The target is an XRE family transcriptional regulator from Microbacteriaceae, possibly just one domain of it: MTITTAEQWTQYCRMLGENLSTARAARGLSQEQVARAAGLATFTYQKLEKGESNPGSPANPRLHTLVSLALVLNLELATMLPSAALAKA

The starting binder is a nanobody of 123 residues: QLQLQESGPGLVKPSETLSLTCTVSGGSVDEDGYLFGWIRQPPGKGLEWIGHIIGAVITNYNPSLENRVTISVDTSKNQFSLKLSSVTAADTAVYYCARSSLFEGLFGYFDYRGQGTLVTVSS

This is the structural model for those sequences.
């Protein structure tokens, strides 16, 4: 499996957004609370939970952003990232 | 310019609650992208992270203490507080309040720390 196709990347980003949304909801936090804590605009974080950077465009968050979110949500980064891609690396 | 100052009793009886307040000046306790936390150093030992609060809302605690610890914020006074319940002599330590940027806190770096206050747990 390759992550280089646009559809496969889009699916990966959607799964990441689902993981973020699930972890946030489990803590009882709003999207605004998580975004502010991670130093992100609320709109930017909302798109990330949808797997997007712009409508129709898949997200590509920086590593710094991913680490900040993991710290805010008190998660191991490996748990936050979709596991199928990491298991093959 | 940012300053952090611990306050609270220096002597606490066993089984009671240790309560400390950190007053923040020259900055805001609810500032986005920063965490405010408590660390302690027992006599002759290294620093131990107690917990922190992010954006005045999101708390994370050291798992070894989480059943006994509460960190809270009073934005109107620009303060955050530590409560540690059911103390024993093992909780005797110098307690520091501190601030870090979110990312730097991952590496144990605090860009501002109070002078520390000794809390002794004794009869």
């Amino acid at each position: 499996m390759t992550i280089t196709t646009a559809e496969q990347w889009t699916q990966y980003c959607r799964m990441l957004g689902e993981n973020l949304s699930t972890a946030r909801a489990a803590r009882g936090l709003s999207q605004e609370q998580v975004a502010r804590a991670a130093g992100l605009a609320t709109f930017t974080y909302q798109k990330l939970e949808k797997g997007e950077s712009n409508p129709g465009s898949p997200a590509n968050p920086r590593l710094h952003t991913l680490v900040s979110l993991a710290l805010v949500l008190n998660l191991e980064l490996a748990t936050m990232l979709p596991s199928a891609a990491l298991a093959k690396a | 310019q940012l300053q952090l100052q611990e306050s609270g009793p220096g002597l606490v009886k066993p089984s009671e609650t240790l309560s400390l307040t950190c007053t923040v000046s020259g900055g805001s306790v609810d500032e986005d992208g920063y965490l405010f936390g408590w660390i302690r150093q027992p006599p002759g030992k290294g620093l131990e992270w107690i917990g922190h609060i992010i954006g005045a809302v999101i708390t994370n605690y050291n798992p070894s203490l989480e059943n006994r610890v509460t960190i809270s914020v009073d934005t109107s006074k620009n303060q955050f507080s530590l409560k540690l319940s059911s103390v024993t002599a093992a909780d005797t330590a110098v307690y520091y309040c501190a601030r870090s940027s979110l990312f730097e806190g991952l590496f144990g770096y605090f860009d501002y720390r109070g002078q520390g206050t000794l809390v002794t747990v004794s009869s």

The site is mostly helical and joins two stretches of the target. One includes Arg27, Leu29, Gln33, Arg36 and Ala37, and is met mainly by the binder's CDR1 and CDR2 loops. The other presents the nonpolar Val67, Leu71 and Val72, and is shared by CDR2 and CDR3. Residues are numbered sequentially along each chain, without an antibody numbering scheme. All structures and outcomes here are computed, and none comes from an experiment.

The binder's Asp32 forms a salt bridge with target Arg36, which binder Asp30 only grazes. Does Asp30Val with Asp32Trp help or hurt?

Result: It hurts predicted binding, so the starting design stays. The candidate has no reliable modelled position on the target. Losing two negative charges beside an arginine may matter, as may the bulk of tryptophan.

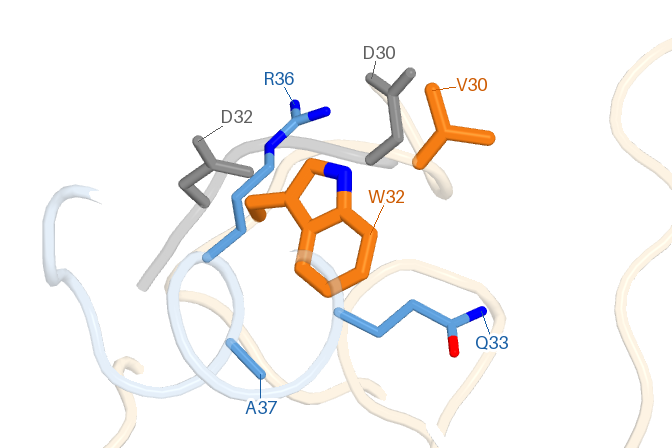
Asp32Trp and Asp30Val near target Gln33, Arg36 and Ala37, with old side chains gray, new ones orange and target residues blue. In every panel, a dashed line is a polar contact in that particular model; the text counts only contacts that most of the models share.

In CDR3, Phe103 rests against target His64 and Val67, and Leu106 against target Val67 and Leu71. Does a candidate with Phe103Leu and Leu106Phe gain or lose affinity?

Result: It gains predicted affinity and becomes the best design so far. Leu103 only brushes its partners, while Phe106 meets target Val67 and Leu77, and binder Leu35 now reaches target Leu71. The ring may suit the nonpolar patch better from position 106, though neither swap can be credited alone.

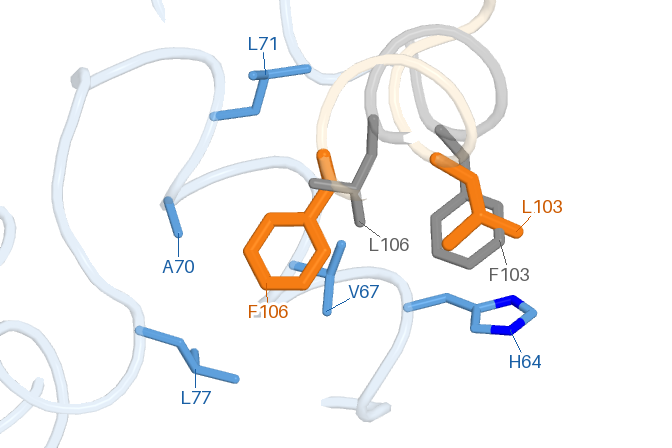
Leu106Phe and Phe103Leu beside target His64, Val67, Leu71 and Leu77.

Consider Asp32Glu and Phe106Asp, which alter the salt bridge to target Arg36 and the ring lying on target Val67 and Leu77. Are they worth it?

Result: Probably not; binding is predicted to fall, and neither is kept. No dependable structure of the complex emerges. Glutamate preserves the charge at 32, so the likelier culprit is Asp106, since a carboxylate is costly to remove from water and place against hydrocarbon.

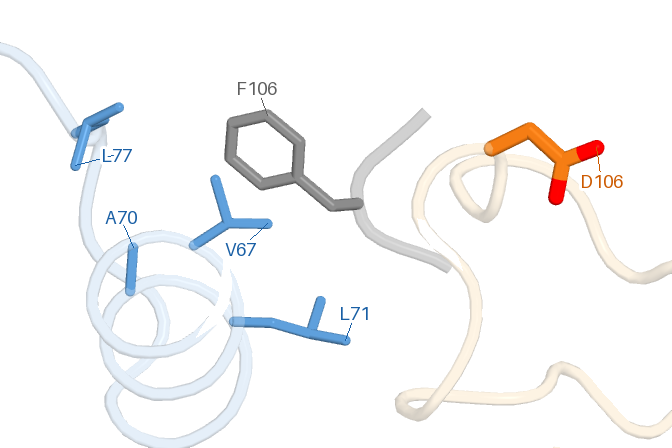
Phe106Asp laid onto the earlier design's pose, near target Val67, Leu71 and Leu77.

Binder Ile58 now sits against target Leu29 and Ala37, and binder Gly105 skims target Leu71. Are Ile58Val and Gly105Phe likely to hurt the interaction?

Result: No, they are predicted to help, and both are carried forward. Val58 touches target Leu29 and Val72, while Phe105, despite its size, still only skims Leu71. Binder Gly33 gains a hydrogen bond between its backbone and that of target Ala37, and binder Leu35 leaves Leu71. The binder may be settling differently, but which swap drives this is unclear.

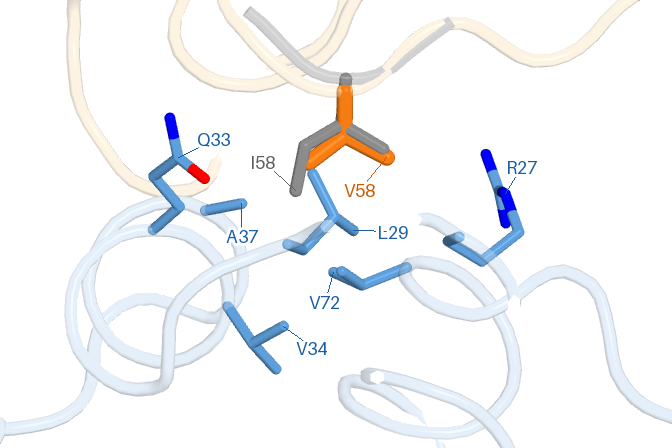
Ile58Val among target Arg27, Leu29, Ala37 and Val72.

Binder Asn60 hydrogen-bonds to the target's Arg27 and Leu71 backbone, and leans on its Asn74. What is the verdict on Asn60Gln: tighter, looser or the same?

Result: Looser, by prediction, so Asn60 stays. Glutamine keeps the Leu71 and Asn74 contacts but loses the bond to Arg27. A new backbone bond from binder Gly33 to target Arg36 does not compensate. Both side chains end in an amide, so the extra carbon probably puts that group out of register.

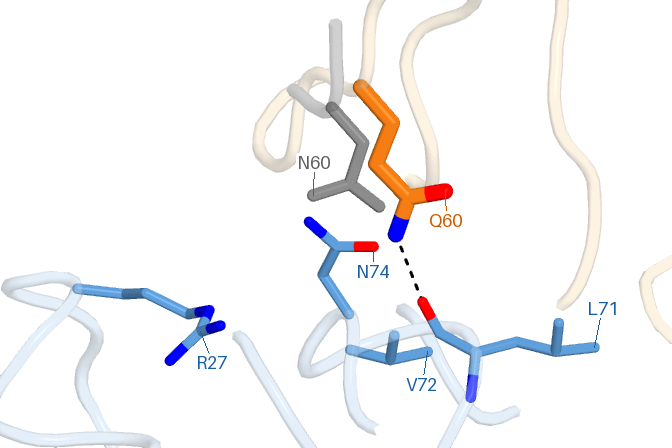
Asn60Gln beside target Arg27, Leu71, Val72 and Asn74.

Tyr34, in CDR1, has no lasting contact with the target. Does Tyr34Ile help or hurt?

Result: It helps predicted binding and joins the best design so far. Ile34 makes no lasting contact either, but its neighbour Gly33 gains a backbone hydrogen bond with target Arg36. The effect is presumably indirect, perhaps through the shape of the loop.

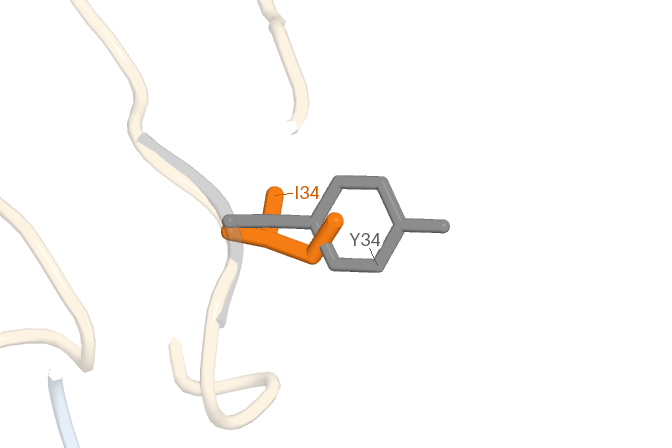
Tyr34Ile, with no target residue near enough to draw.

Binder Ile54 covers target Ala37 and Val72. Binder Asn60 now bonds to the target at Arg27 and the backbones of Leu71 and Val72, and touches Asn74. With Ile54Trp and Asn60Leu, is affinity gained or lost?

Result: A large loss is predicted, and both swaps are dropped. Trp54 keeps its partners and adds a bond to the Ala37 backbone, but Leu60 retains only Asn74. Binder Gly33 loses its bond to Ala37, and binder Leu102 leaves target Ser68 and Val72. Leucine's side chain cannot hydrogen-bond, which probably explains part of the loss, and tryptophan may also displace nearby loops.

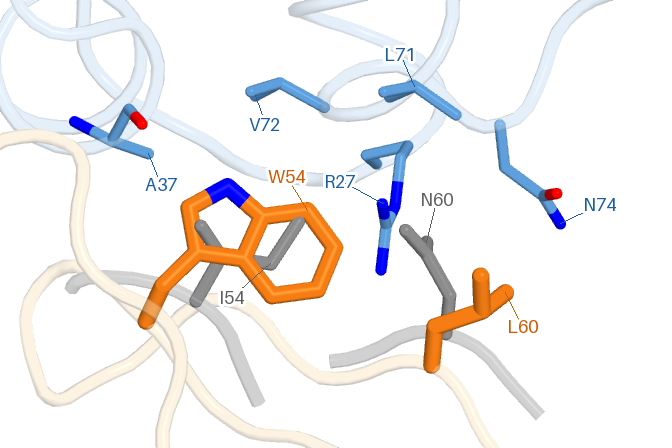
Ile54Trp and Asn60Leu with target Arg27, Ala37, Leu71, Val72 and Asn74.

Binder Gly55 makes no regular contact, and binder Phe106 now lies on target Val67 and Leu71. Are Gly55Ala and Phe106Leu worth making?

Result: Not for binding; little change is expected, and the pair is set aside. Ala55 reaches target Arg36 and Ala37, and binder Asp30 gains a backbone bond to Arg36. However, Leu106 loses Val67, binder Phe105 leaves Leu71, and binder Gly33 loses its Ala37 bond. Gains and losses may cancel.

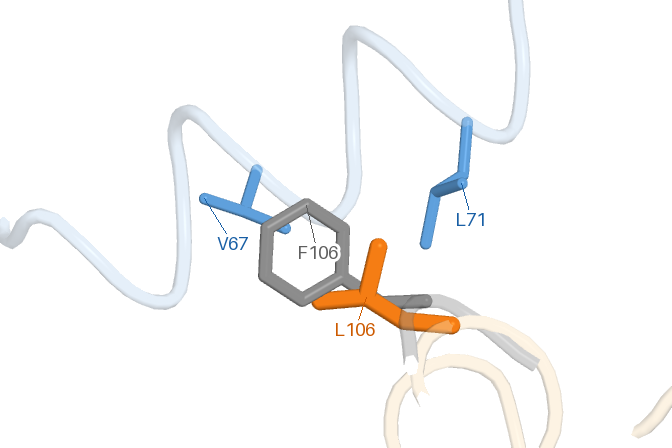
Phe106Leu beside target Val67 and Leu71.

Binder Asp32 still pairs with target Arg36, and Phe106 with target Val67 and Leu71. Would Asp32Ser and Phe106Tyr hurt the interaction?

Result: No, it is predicted to stay about the same, and neither is adopted. Ser32 replaces the salt bridge with a hydrogen bond to the Arg36 backbone, and Tyr106 keeps both partners. This suggests that the salt bridge is replaceable and that the ring has room for a hydroxyl.

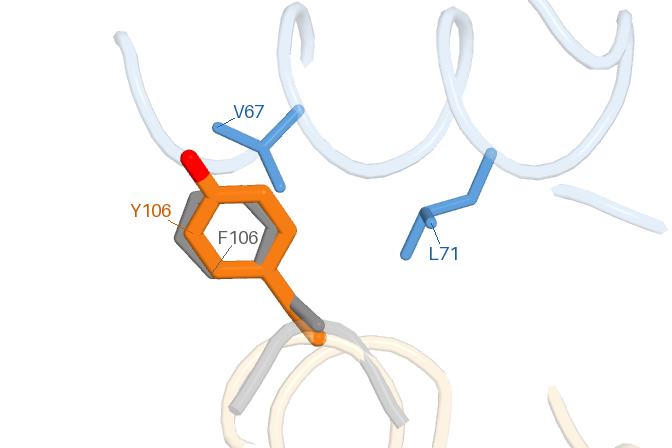
Phe106Tyr beside target Val67 and Leu71.

Ser100, in CDR3, does not consistently touch the target. Is binding with Ser100Ala tighter, looser or the same?

Result: About the same, as computed, so serine stays. Alanine makes no lasting contact either, and the lost hydroxyl seems to contribute little.

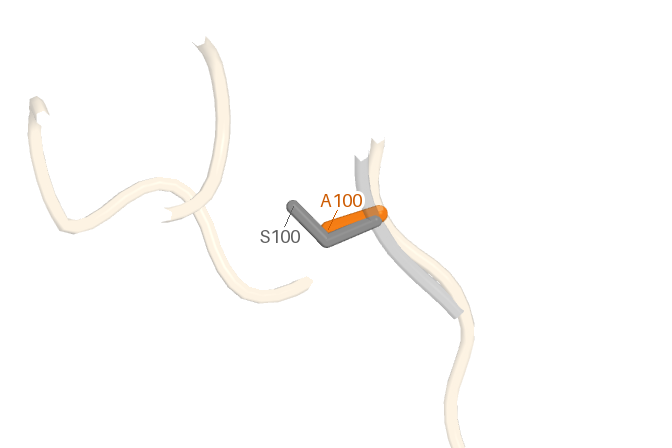
Ser100Ala, with no target residue near enough to draw.

In CDR2, Val57 leans on target Gln33, while Gly55 has no regular partner. Does Gly55Ala with Val57Ile help or hurt?

Result: It helps in the prediction, giving a new best design so far. Ala55 meets target Ala37, and Ile57 spans Gln33 and target Arg36, although binder Val58 gives up a contact with Ala37. Each swap adds one carbon, plausibly filling small gaps along the helix, but their shares cannot be separated.

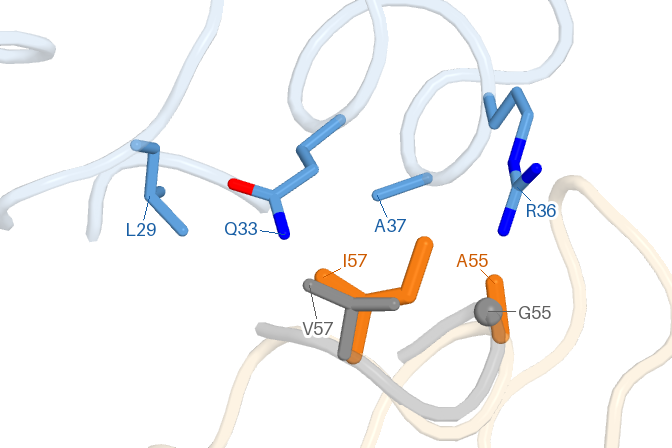
Val57Ile and Gly55Ala near target Leu29, Gln33, Arg36 and Ala37.

Binder Asp32 now simply rests against target Arg36, and binder Ile57 against target Gln33 and Arg36. Does a candidate with Asp32Tyr and Ile57Phe gain or lose affinity?

Result: It loses a great deal of predicted affinity and is discarded. Both rings touch the same residues as their predecessors, so the contacts do not explain the drop. Crowding around Arg36 is one possibility.

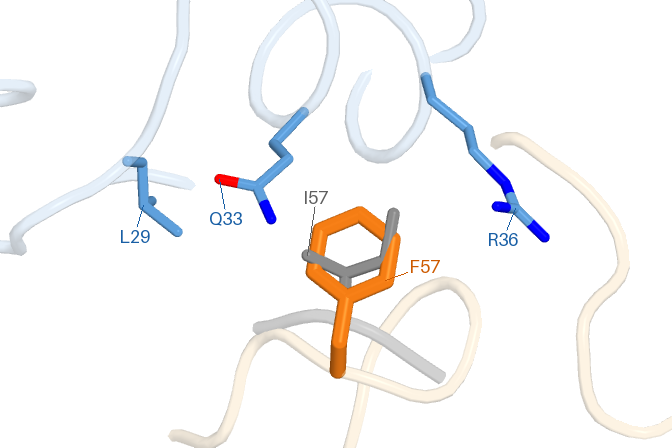
Ile57Phe near target Leu29, Gln33 and Arg36.

Binder Ala55 touches target Ala37, and binder Leu102 nestles among target Ala38, Ser68, Leu71 and Val72. Are Ala55Glu and Leu102Ile worth it?

Result: Probably not; binding is predicted to fall sharply, and neither is kept. Glu55 still touches Ala37, but Ile102 loses Ala38 and Val72. In CDR1, Asp32 leaves target Arg36 and Gly33 loses both backbone bonds. Isoleucine branches closer to the backbone than leucine and may fit this hollow poorly, while glutamate may be too large or polar for position 55.

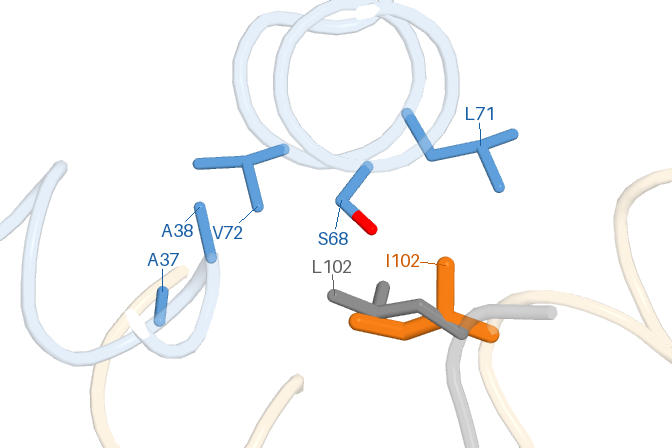
Leu102Ile among target Ala38, Ser68, Leu71 and Val72.

Binder Val58 lies against target Leu29 and Val72. Is Val58Tyr likely to hurt the interaction?

Result: Yes, it is predicted to hurt badly, so valine stays. The candidate cannot be placed reliably on the target. Since valine and isoleucine both fit here, the space is probably too tight for tyrosine.

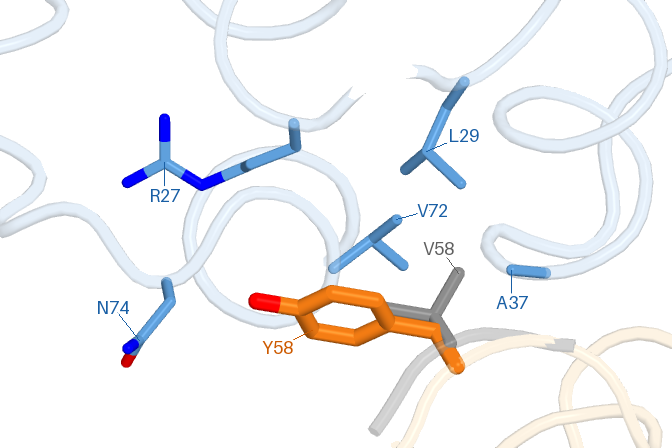
Val58Tyr among target Arg27, Leu29, Ala37 and Val72.

The methyl side chain of binder Ala55 sits beside target Ala37. What is the verdict on Ala55Asn: tighter, looser or the same?

Result: Looser in the model, and alanine is retained. Asn55 touches target Arg36 as well as Ala37, but binder Ile57 loses Arg36. The larger, polar group may intrude without forming a hydrogen bond in return.

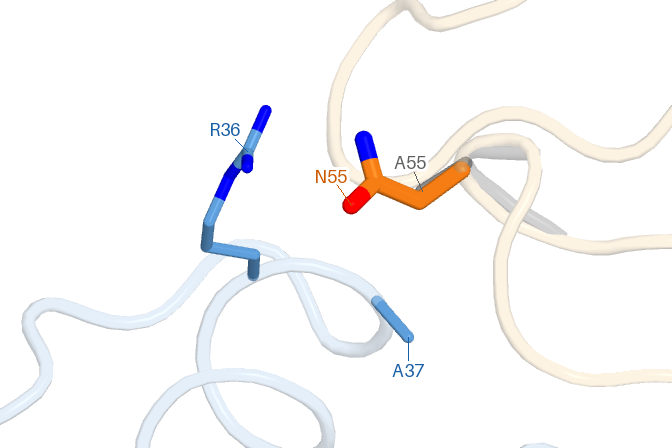
Ala55Asn beside target Arg36 and Ala37.

Binder Gly33 bonds backbone to backbone with target Arg36 and Ala37, while binder Ile57 lies along target Gln33 and Arg36. Does Gly33Thr with Ile57Lys help or hurt?

Result: It hurts predicted binding, and both are dropped. Thr33 loses those bonds and only grazes the target from Arg36 to Gly39. Lys57 touches target Leu29 and Gln33, binder Asp30 gains a salt bridge with Arg36, and binder Leu102 leaves target Ala38. Glycine may permit a close approach that threonine blocks, and lysine may be repelled by Arg36.

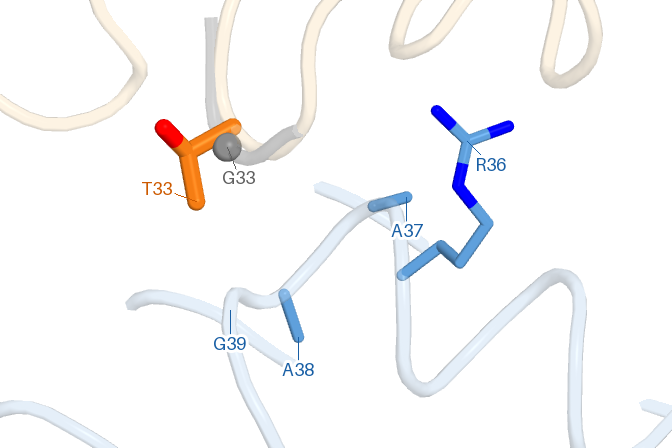
Gly33Thr beside target Arg36, Ala37, Ala38 and Gly39.

Ile57Asp puts a negative charge where the binder's isoleucine meets target Gln33 and Arg36. Does this candidate gain or lose affinity?

Result: Neither; predicted affinity is about unchanged, and isoleucine stays. Asp57 hydrogen-bonds to Gln33 but leaves Arg36, which forms a salt bridge with binder Asp30. Binder Val58 trades target Val72 for Ala37. Polar contacts appear to make up for the lost packing.

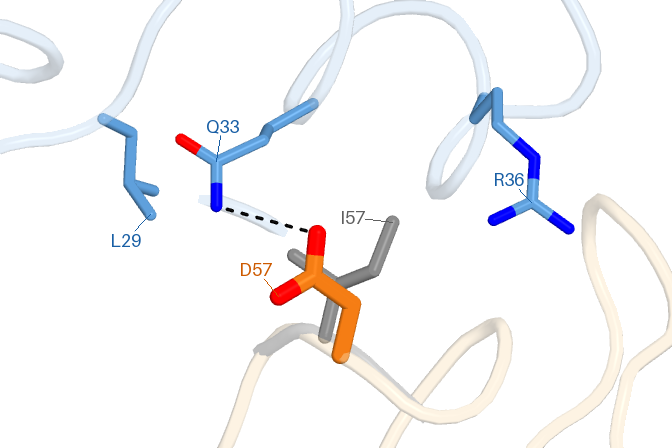
Ile57Asp near target Leu29, Gln33 and Arg36.

Ile57Leu moves the branch in that same binder side chain against target Gln33 and Arg36. Is it worth it?

Result: Not for binding; no real change is expected, and it is not adopted. Leu57 keeps both partners, and binder Val58 picks up target Ala37. The exact branching at 57 seems unimportant.

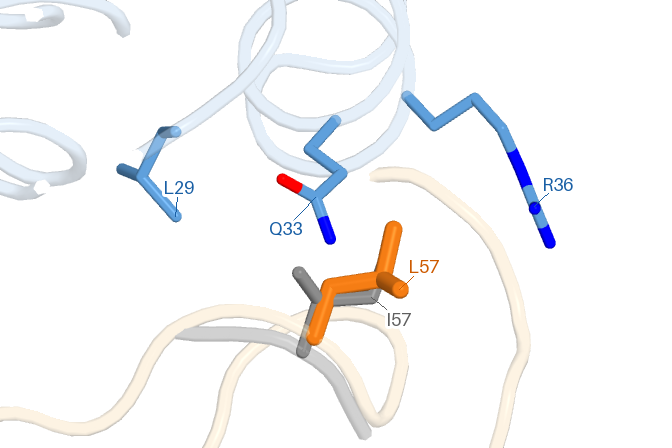
Ile57Leu near target Leu29, Gln33 and Arg36.

The best design overall carries Tyr34Ile, Gly55Ala, Val57Ile, Ile58Val, Phe103Leu, Gly105Phe and Leu106Phe. It is predicted to bind far better than the start, and its interface is modelled with confidence.

Its sequence is: QLQLQESGPGLVKPSETLSLTCTVSGGSVDEDGILFGWIRQPPGKGLEWIGHIIAAIVTNYNPSLENRVTISVDTSKNQFSLKLSSVTAADTAVYYCARSSLLEFFFGYFDYRGQGTLVTVSS

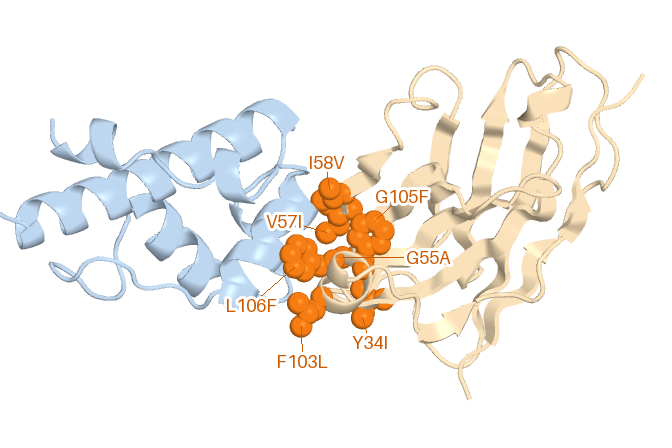
The whole final complex, with the target pale blue, the binder pale orange and side chains that differ from the start as orange spheres.

Against this target, the predictions favor a nonpolar CDR3. Leu102 fills the hollow among target Ala38, Ser68, Leu71 and Val72, Leu103 meets target His64, and Phe105 meets Leu71. An aromatic ring at 106 covers target Val67 and Leu71, with tyrosine apparently tolerated.

In CDR2, they favor compact nonpolar residues: Ile54 and Ala55 against target Ala37, and Val58 against target Leu29 and Val72. Binder Asn60 supplies a short amide that reaches both target Arg27 and the Leu71 backbone, while position 57 accepts isoleucine, leucine or aspartate. In CDR1, they favor Gly33, bonded to the backbone of target Arg36 and Ala37, with isoleucine beside it at 34.

The clearest things to avoid in the binder, by these predictions, are tyrosine at 58, glutamine at 60 and a larger polar residue at 55. Large rings at 32, 54 or 57 are also suspect, as are Val30, Thr33, Lys57, Leu60, Ile102 and Asp106, though each of these appears only alongside another swap.